User: The target is a bacterial GIY-YIG domain-containing protein, and the binder is a nanobody. Where do they meet?

Target sequence: MLWTVYVLVSNSSSRSYVGITKDLDRRLQQHNGELPGGARTTTHGRPWKIGVRYGPFEERGEAQRVEYEVKKRRGADRLVWVPAAPGI

Starting nanobody: QVQLVESGGGVVQPGRSLRLSCAASGFTFNDYAMGWYRQAPGKQRELVASIAGDGTPTNYADSVKGRFTISRDNSKNTMYLQMNSLKPEDTAVYYCATSGGSRSGGGPYWGQGTQVTVSS

Backbone model:
């Protein structure tokens, strides 16, 4: 199973949520209250949809670095960020 | 396996237009942001334009605003860059890029590039 960094966009507000997961379909259902185990911060703003994905990555550490970079941005900037070409 | 293949580059005179295409495969195209980077000889790669998975919003470098238009057709897994009013400083290799890809996975963040040369 590979890691995905994701940005969710609220259909009921201007909010976004950034996370990582190995199973995005299940994780989205959790955030929408369709399955248990969502996040407190996504209880408000349901329903959520996928705005953008990053990855997949084999290593959690790479996903976490990308997640960090995405979180530095706000609003719509999270939806249009395309990482620079790989440094190596 | 993610693949990005650029096309549409060429040699043109200043003031003319070109349209670049990027054909994508191997991933859920709609879920990923796409963009164009360019790199002139001896310079760092710079972002030219980017577009969200569903086509809005878009973002442009200041140097190309009003002249370049990014678009995507998610039914064809293709992104475009319409480049109007070309200038010599637009001369570069243009790379299609995606928010997808992995350091240890099989896919590149960007394609092989297509050359655009603007000279009289």
């Amino acid at each position: 199973m590979l890691w995905t960094v994701y940005v969710l966009v609220s259909n009921s507000s201007s909010r976004s949520y950034v996370g990582i997961t190995k199973d995005l379909d299940r994780r989205l259902q959790q955030h929408n209250g369709e399955l248990p185990g969502g996040a407190r911060t996504t209880t408000h703003g349901r329903p959520w949809k996928i705005g953008v994905r990053y990855g997949p990555f084999e290593e959690r550490g790479e996903a976490q670095r990308v997640e960090y970079e995405v979180k530095k941005r706000r609003g719509a900037d999270r939806l249009v960020w395309v990482p620079a070409a790989p440094g190596i | 396996q993610v693949q990005l293949v650029e096309s549409g580059g060429g040699v043109v005179q200043p003031g003319r237009s070109l349209r670049l295409s990027c054909a994508a495969s191997g991933f859920t195209f709609n879920d990923y942001a796409m963009g164009w980077y360019r790199q002139a000889p001896g310079k760092q790669r710079e972002l030219v334009a980017s577009i969200a998975g569903d086509g809005t919003p878009t973002n442009y470098a200041d140097s190309v605003k009003g002249r370049f238009t990014i678009s995507r057709d998610n039914s064809k897994n293709t992104m475009y860059l319409q480049m109007n009013s070309l200038k010599p400083e637009d001369t570069a290799v243009y790379y299609c890029a995606t928010s997808g890809g992995s350091r240890s996975g099989g896919g590149p963040y960007w394609g092989q590039g297509t050359q655009v040369t603007v000279s009289s």

Advisor: The site covers the target strand carrying R53 and Y54, the loop after it, a helical patch around L79 and V80, and the tail beyond. All structures and binding effects here are computed, not measured. Numbering is sequential along each chain, with no antibody scheme.

User: What do Y32I and G35F do in CDR1?

Advisor: They are predicted to weaken binding greatly. Binder Y32 starts against target R53 and Y54, and G35 just grazes target V82. The variant has no reliable pose, so either losing the aromatic ring or crowding position 35 could be responsible.

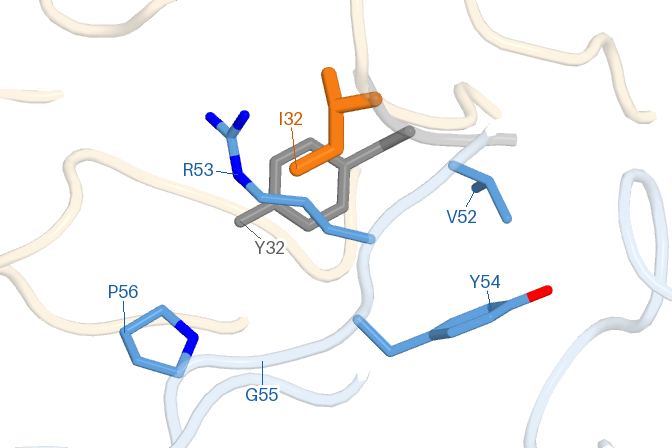
Y32I is shown near target R53 and Y54, with the old side chain gray, the new one orange and target residues blue. Throughout, dashed lines are the polar contacts of just the one model drawn; the text counts only contacts that most of the models share.

User: What about T56S with S99G?

Advisor: This variant ranks about level with the start and is not kept. Position 56 in CDR2 makes no lasting contact either way. In CDR3, S99 hydrogen-bonds to the backbone of target R53 and rests on Y54, whereas glycine only skims the surface. The contacts don't explain why that loss is tolerated.

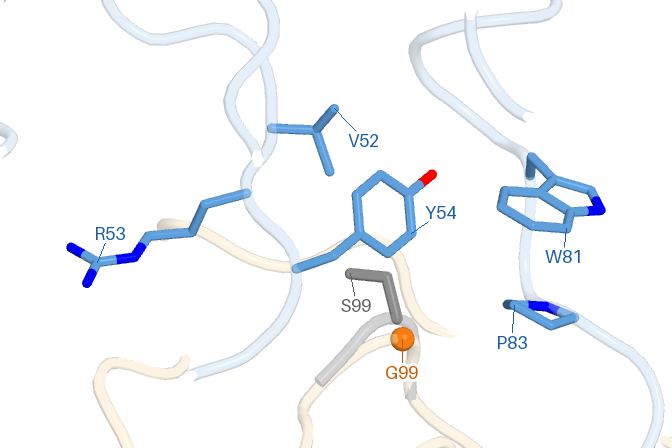
S99G is shown beside target V52, R53 and Y54.

User: And I51W with G105V?

Advisor: The pair is predicted to diminish binding. I51 in CDR2 only brushes target V80, and G105 in CDR3 has no steady partner. Both changes add bulk, which might disturb the binder's loops, but the variant cannot be placed with confidence.

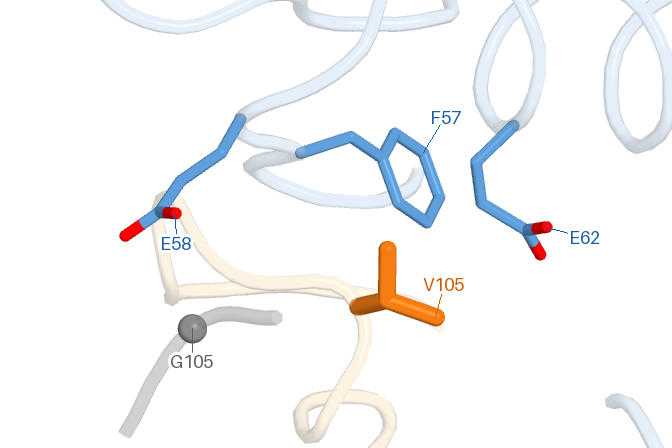
G105V is shown near target F57, E58 and E62, with the variant overlaid on the earlier pose.

User: How do D31Y, A97I and Y109L fare?

Advisor: Predicted binding is essentially unchanged, so the start stays. In CDR1, Y31 gives up aspartate's salt bridge to target R53 but keeps the backbone hydrogen bond and packing. In CDR3, I97 gains nonpolar contact with target V82, while L109 loses tyrosine's contact with target P86. Gains and losses may cancel.

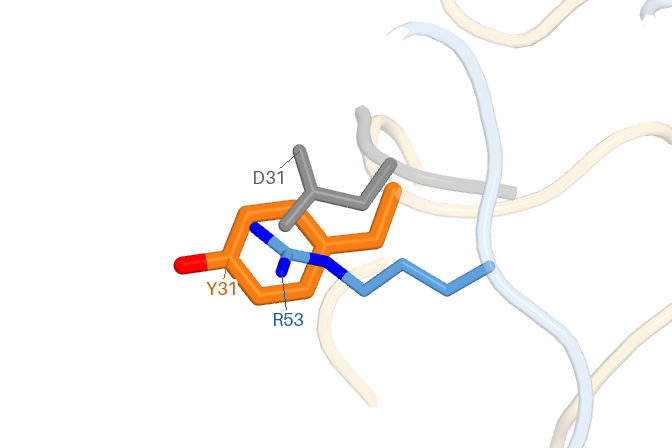
D31Y is shown next to target R53.

User: What happens with A33M and G101Y?

Advisor: The variant ranks lower than the start. A33 in CDR1 sits against target V80, and G101 in CDR3 pairs with the backbone of target G55. Methionine may be too long for alanine's space, though without a dependable pose neither change can be singled out.

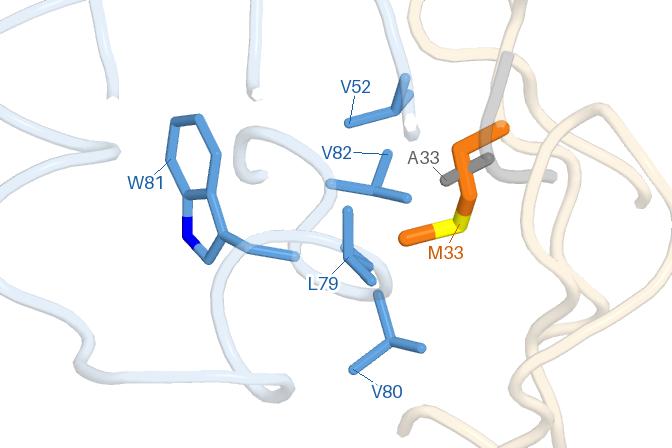
A33M is shown among target V52, L79, V80 and V82.

User: What about R103K and S104R in CDR3?

Advisor: They leave the ranking about the same and are dropped. Binder R103 forms a salt bridge with target E62, close to the like-charged R65, and binder S104 hydrogen-bonds to target E58. Afterward, K103 only grazes target L2 and P56, and R104 has no stable partner. The original polar contacts therefore seem to add little overall.

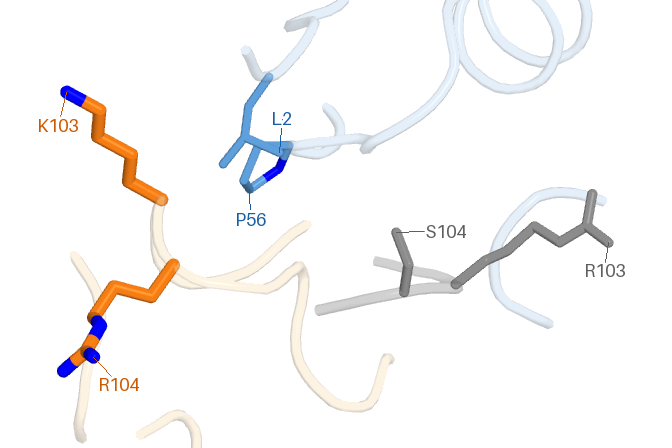
R103K and S104R are shown with target L2 and P56, the old binder overlaid on the new pose.

User: And S104T with Y109L?

Advisor: Predicted binding holds roughly steady, and neither is kept. T104 loses serine's hydrogen bond to target E58, and L109 again lacks the contact with target P86. Both interactions appear dispensable.

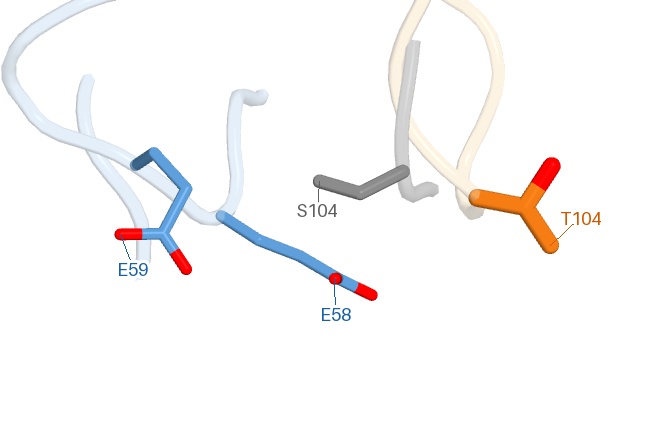
S104T is shown near target E58 and E59.

User: What do A52M and R103M do?

Advisor: This variant is expected to be a much weaker binder, and its pose is uncertain. A52 in CDR2 originally nestles against target L79, while binder R103 pairs with target E62. Since an earlier variant tolerates losing that salt bridge, crowding at 52 is the likelier cause.

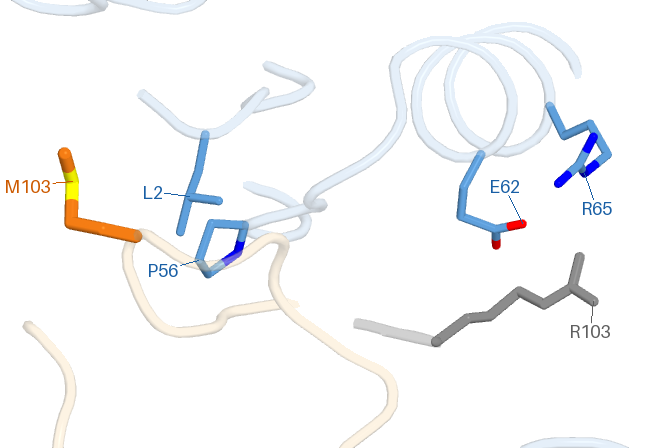
R103M is shown with target L2, P56, E62 and R65, the variant overlaid on the earlier pose.

User: How about G35D, T98I and R103N?

Advisor: They rank far below the start, with no trustworthy pose. Binder G35 and T98 both lie at the edge of target V82, and asparagine cannot replace R103's salt bridge. Putting aspartate's charge beside a nonpolar valine could be costly, but that change is not isolated.

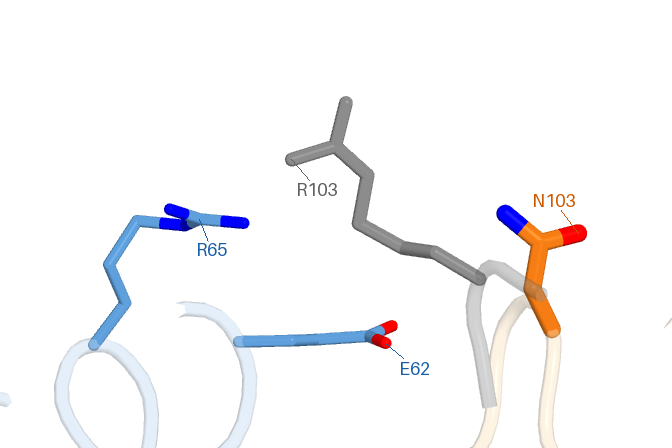
R103N is shown near target E62 and R65.

User: What comes of G101F with R103P?

Advisor: The pair is predicted to boost binding greatly and becomes the best design so far. F101 keeps the backbone hydrogen bond to target G55 and adds packing against G55, F57, V66 and P83. P103 trades the salt bridge for contact with target L2 and P56 and a backbone hydrogen bond to E58.

Nearby, binder S99 gains a backbone bond to target G55, while binder S104 lets go of target E58. The phenyl ring may bury nonpolar surface while proline stiffens CDR3, but their shares cannot be separated.

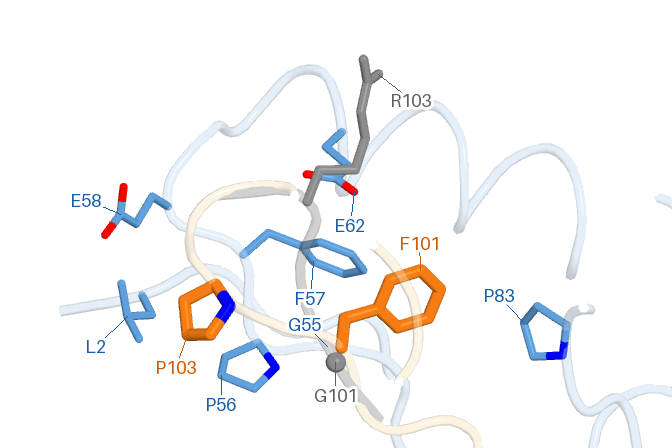
G101F and R103P are shown with target L2, G55, P56, F57, E58 and P83.

User: From that design, what do S99T and G107S do?

Advisor: They are predicted to weaken binding and are set aside. T99 retains serine's contacts with target R53, Y54 and G55, and position 107 in CDR3 shifts from grazing target P86 to grazing G87. Framework Y37 also moves a hydrogen bond from the backbone of target V82 to P83. The loop may need glycine's flexibility at 107, though the contacts give no clear cause.

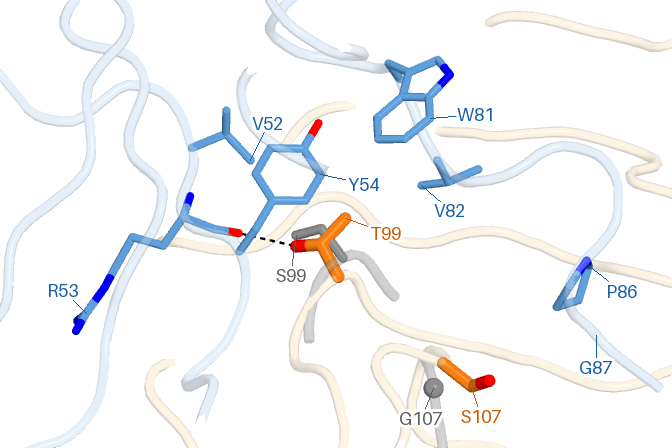
S99T and G107S are shown with target R53, Y54, P86 and G87.

User: And D31I with P57L?

Advisor: This ranks lower than the best design so far. I31 keeps the backbone bond to target R53 but loses the salt bridge and the contact with target I50. In CDR2, L57 still meets target A76 and L79 but, unlike proline, misses V80. Losing the salt bridge is tolerated in an earlier variant, which points tentatively to the proline.

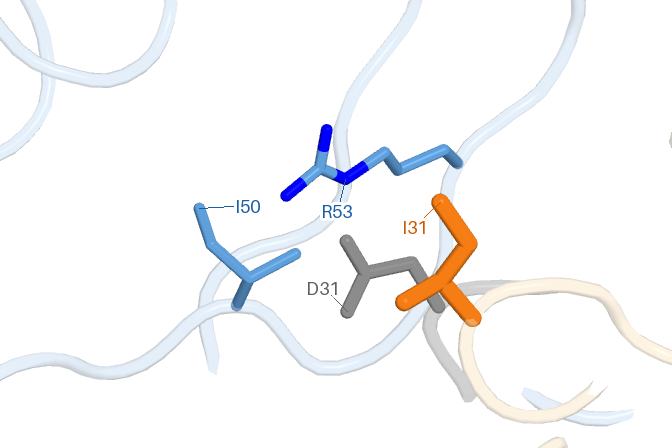
D31I is shown beside target I50 and R53.

User: What about D31Y, S99T and G100L together?

Advisor: They are predicted to strengthen binding, and all are carried forward. Y31 stays against target R53 with its backbone bond but no salt bridge. T99 keeps serine's hydrogen bonds and also reaches target V82, plausibly through its extra methyl group. L100 brushes target G55, as glycine does, and also P56. D31Y and S99T each appear in earlier variants that bring no gain, so L100 or the combination may matter.

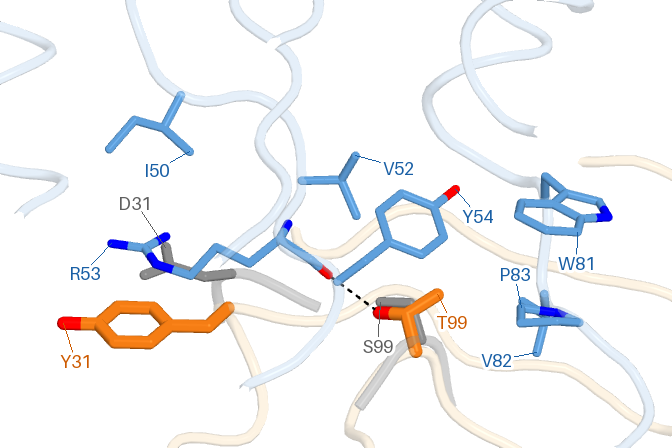
S99T and D31Y are shown with target I50, R53, Y54 and V82.

User: How do A33Y, T58I and F101Y fare?

Advisor: They are predicted to diminish binding sharply, leaving no reliable pose. Beforehand, binder A33 lightly touches target V52, L79 and V82, T58 skims target V80, and F101 lies against target F57, V66 and P83. Both variants that enlarge A33 also put tyrosine at 101, so crowding at 33 and a poorly accommodated hydroxyl at 101 each remain possible.

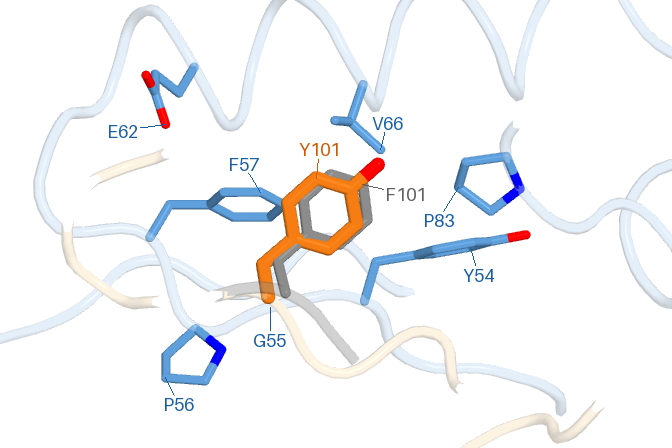
F101Y is shown among target G55, F57, V66 and P83.

User: What about Y31D, L100V and F101H?

Advisor: The variant is expected to be a weaker binder than the best design so far. D31 restores the salt bridge to target R53, and V100, like leucine, makes only glancing contact. H101 keeps the backbone bond and meets target Y54, G55 and F57, but loses V66 and P83. That lost nonpolar contact may count when too little replaces it.

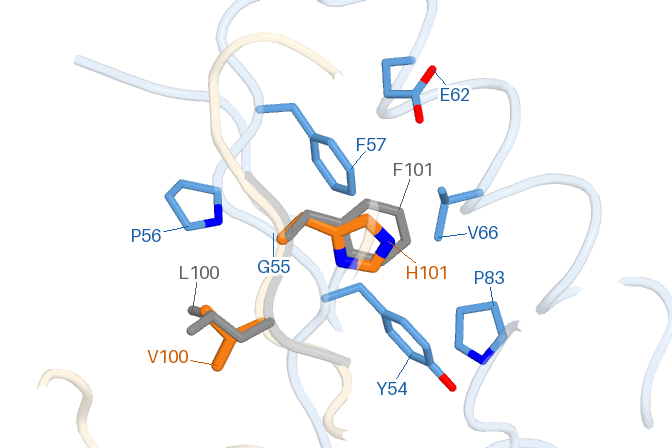
F101H and L100V are shown with target Y54, G55, F57, V66 and P83.

User: And G53A with F101T?

Advisor: This variant ranks higher and becomes the best design so far. A53 in CDR2 just reaches target G51, where glycine has no steady contact. T101 also loses target V66 and P83, but it keeps G55 and F57, gains P86 and adds a hydrogen bond to the backbone of P56. Binder S50 gains contact with target V82. The new hydrogen bond may offset the missing ring, although A53 could contribute too.

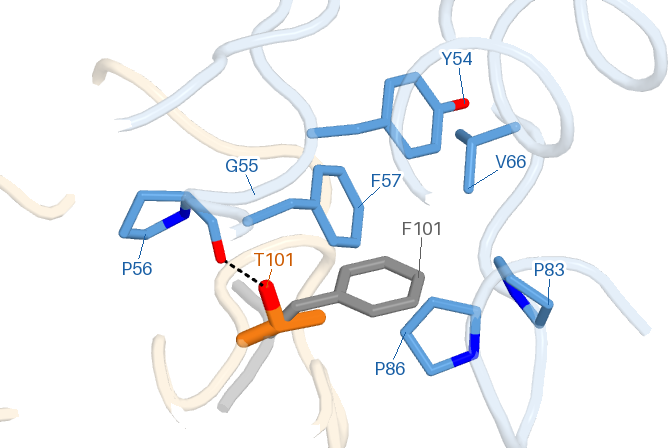
F101T is shown with target G55, P56, F57 and P86.

User: What do Y31M and T99G do?

Advisor: They are predicted to weaken binding greatly. M31 preserves tyrosine's contacts with target R53. G99 keeps the backbone bond to target G55 but loses the hydrogen bond to R53 and the packing against Y54 and V82. That suggests position 99 is the cause, but glycine is tolerated there in the starting design, so its cost would have to depend on the surrounding loop.

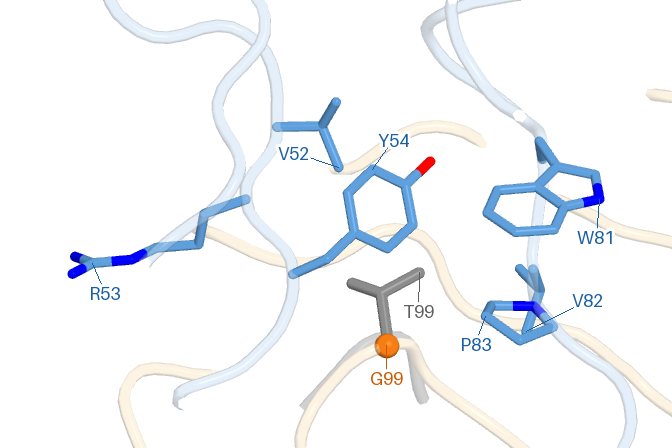
T99G is shown beside target R53, Y54 and V82.

User: What about S50L with G106Y?

Advisor: The pair ranks far lower, and no pose is convincing. S50 in CDR2 hydrogen-bonds to the backbone of target V80 and sits against V82, while G106 in CDR3 skims target F57, E62 and P86. Leucine lacks serine's hydroxyl, and either larger side chain could crowd the interface.

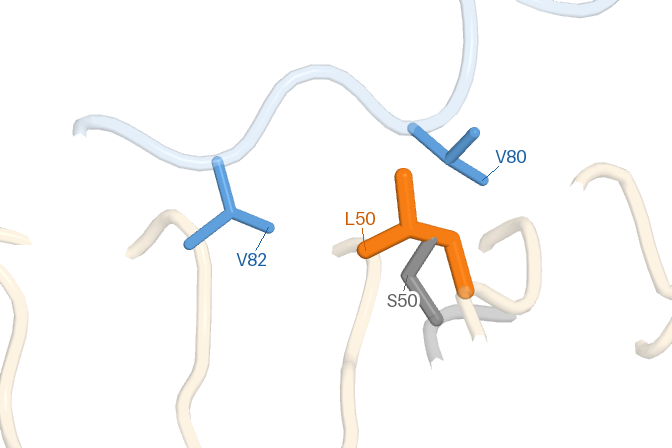
S50L is shown next to target V80 and V82.

User: Which design is best overall?

Advisor: It is the one carrying D31Y, G53A, S99T, G100L, G101T and R103P. It is expected to be a much stronger binder than the start, and its interface is modelled with confidence.

Final nanobody: QVQLVESGGGVVQPGRSLRLSCAASGFTFNYYAMGWYRQAPGKQRELVASIAADGTPTNYADSVKGRFTISRDNSKNTMYLQMNSLKPEDTAVYYCATTLTSPSGGGPYWGQGTQVTVSS

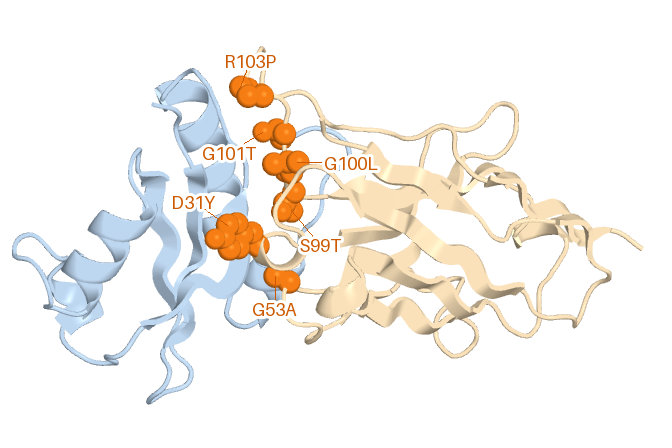
The whole final complex is shown with the target pale blue, the binder pale orange and the side chains that differ from the start as orange spheres.

User: What does this target want from a binder?

Advisor: The predictions favor hydrogen bonds to the target's backbone from R53 to E58, supported by close packing. Binder position 31 bonds to target R53 through its own backbone and needs no negative charge. Threonine suits 99 and 101, offering both a hydroxyl and a small nonpolar surface, though phenylalanine also fits at 101. Proline at 103 fits against target L2 and P56.

Elsewhere, they favor keeping binder Y32 against target R53, compact A52 and P57 on the helical patch around target L79, and the hydroxyl-bearing S50 and Y37 bonded to the target backbone at V80, V82 and A84. Binder N59, P108 and W110 add packing along that same stretch.

Salt bridges appear optional. The changes to avoid are added bulk at binder positions 33, 35, 50 and 52, charge at 35, tyrosine at 101 and glycine at 99 in the final loop, although each of these is inferred from variants that carry other changes too.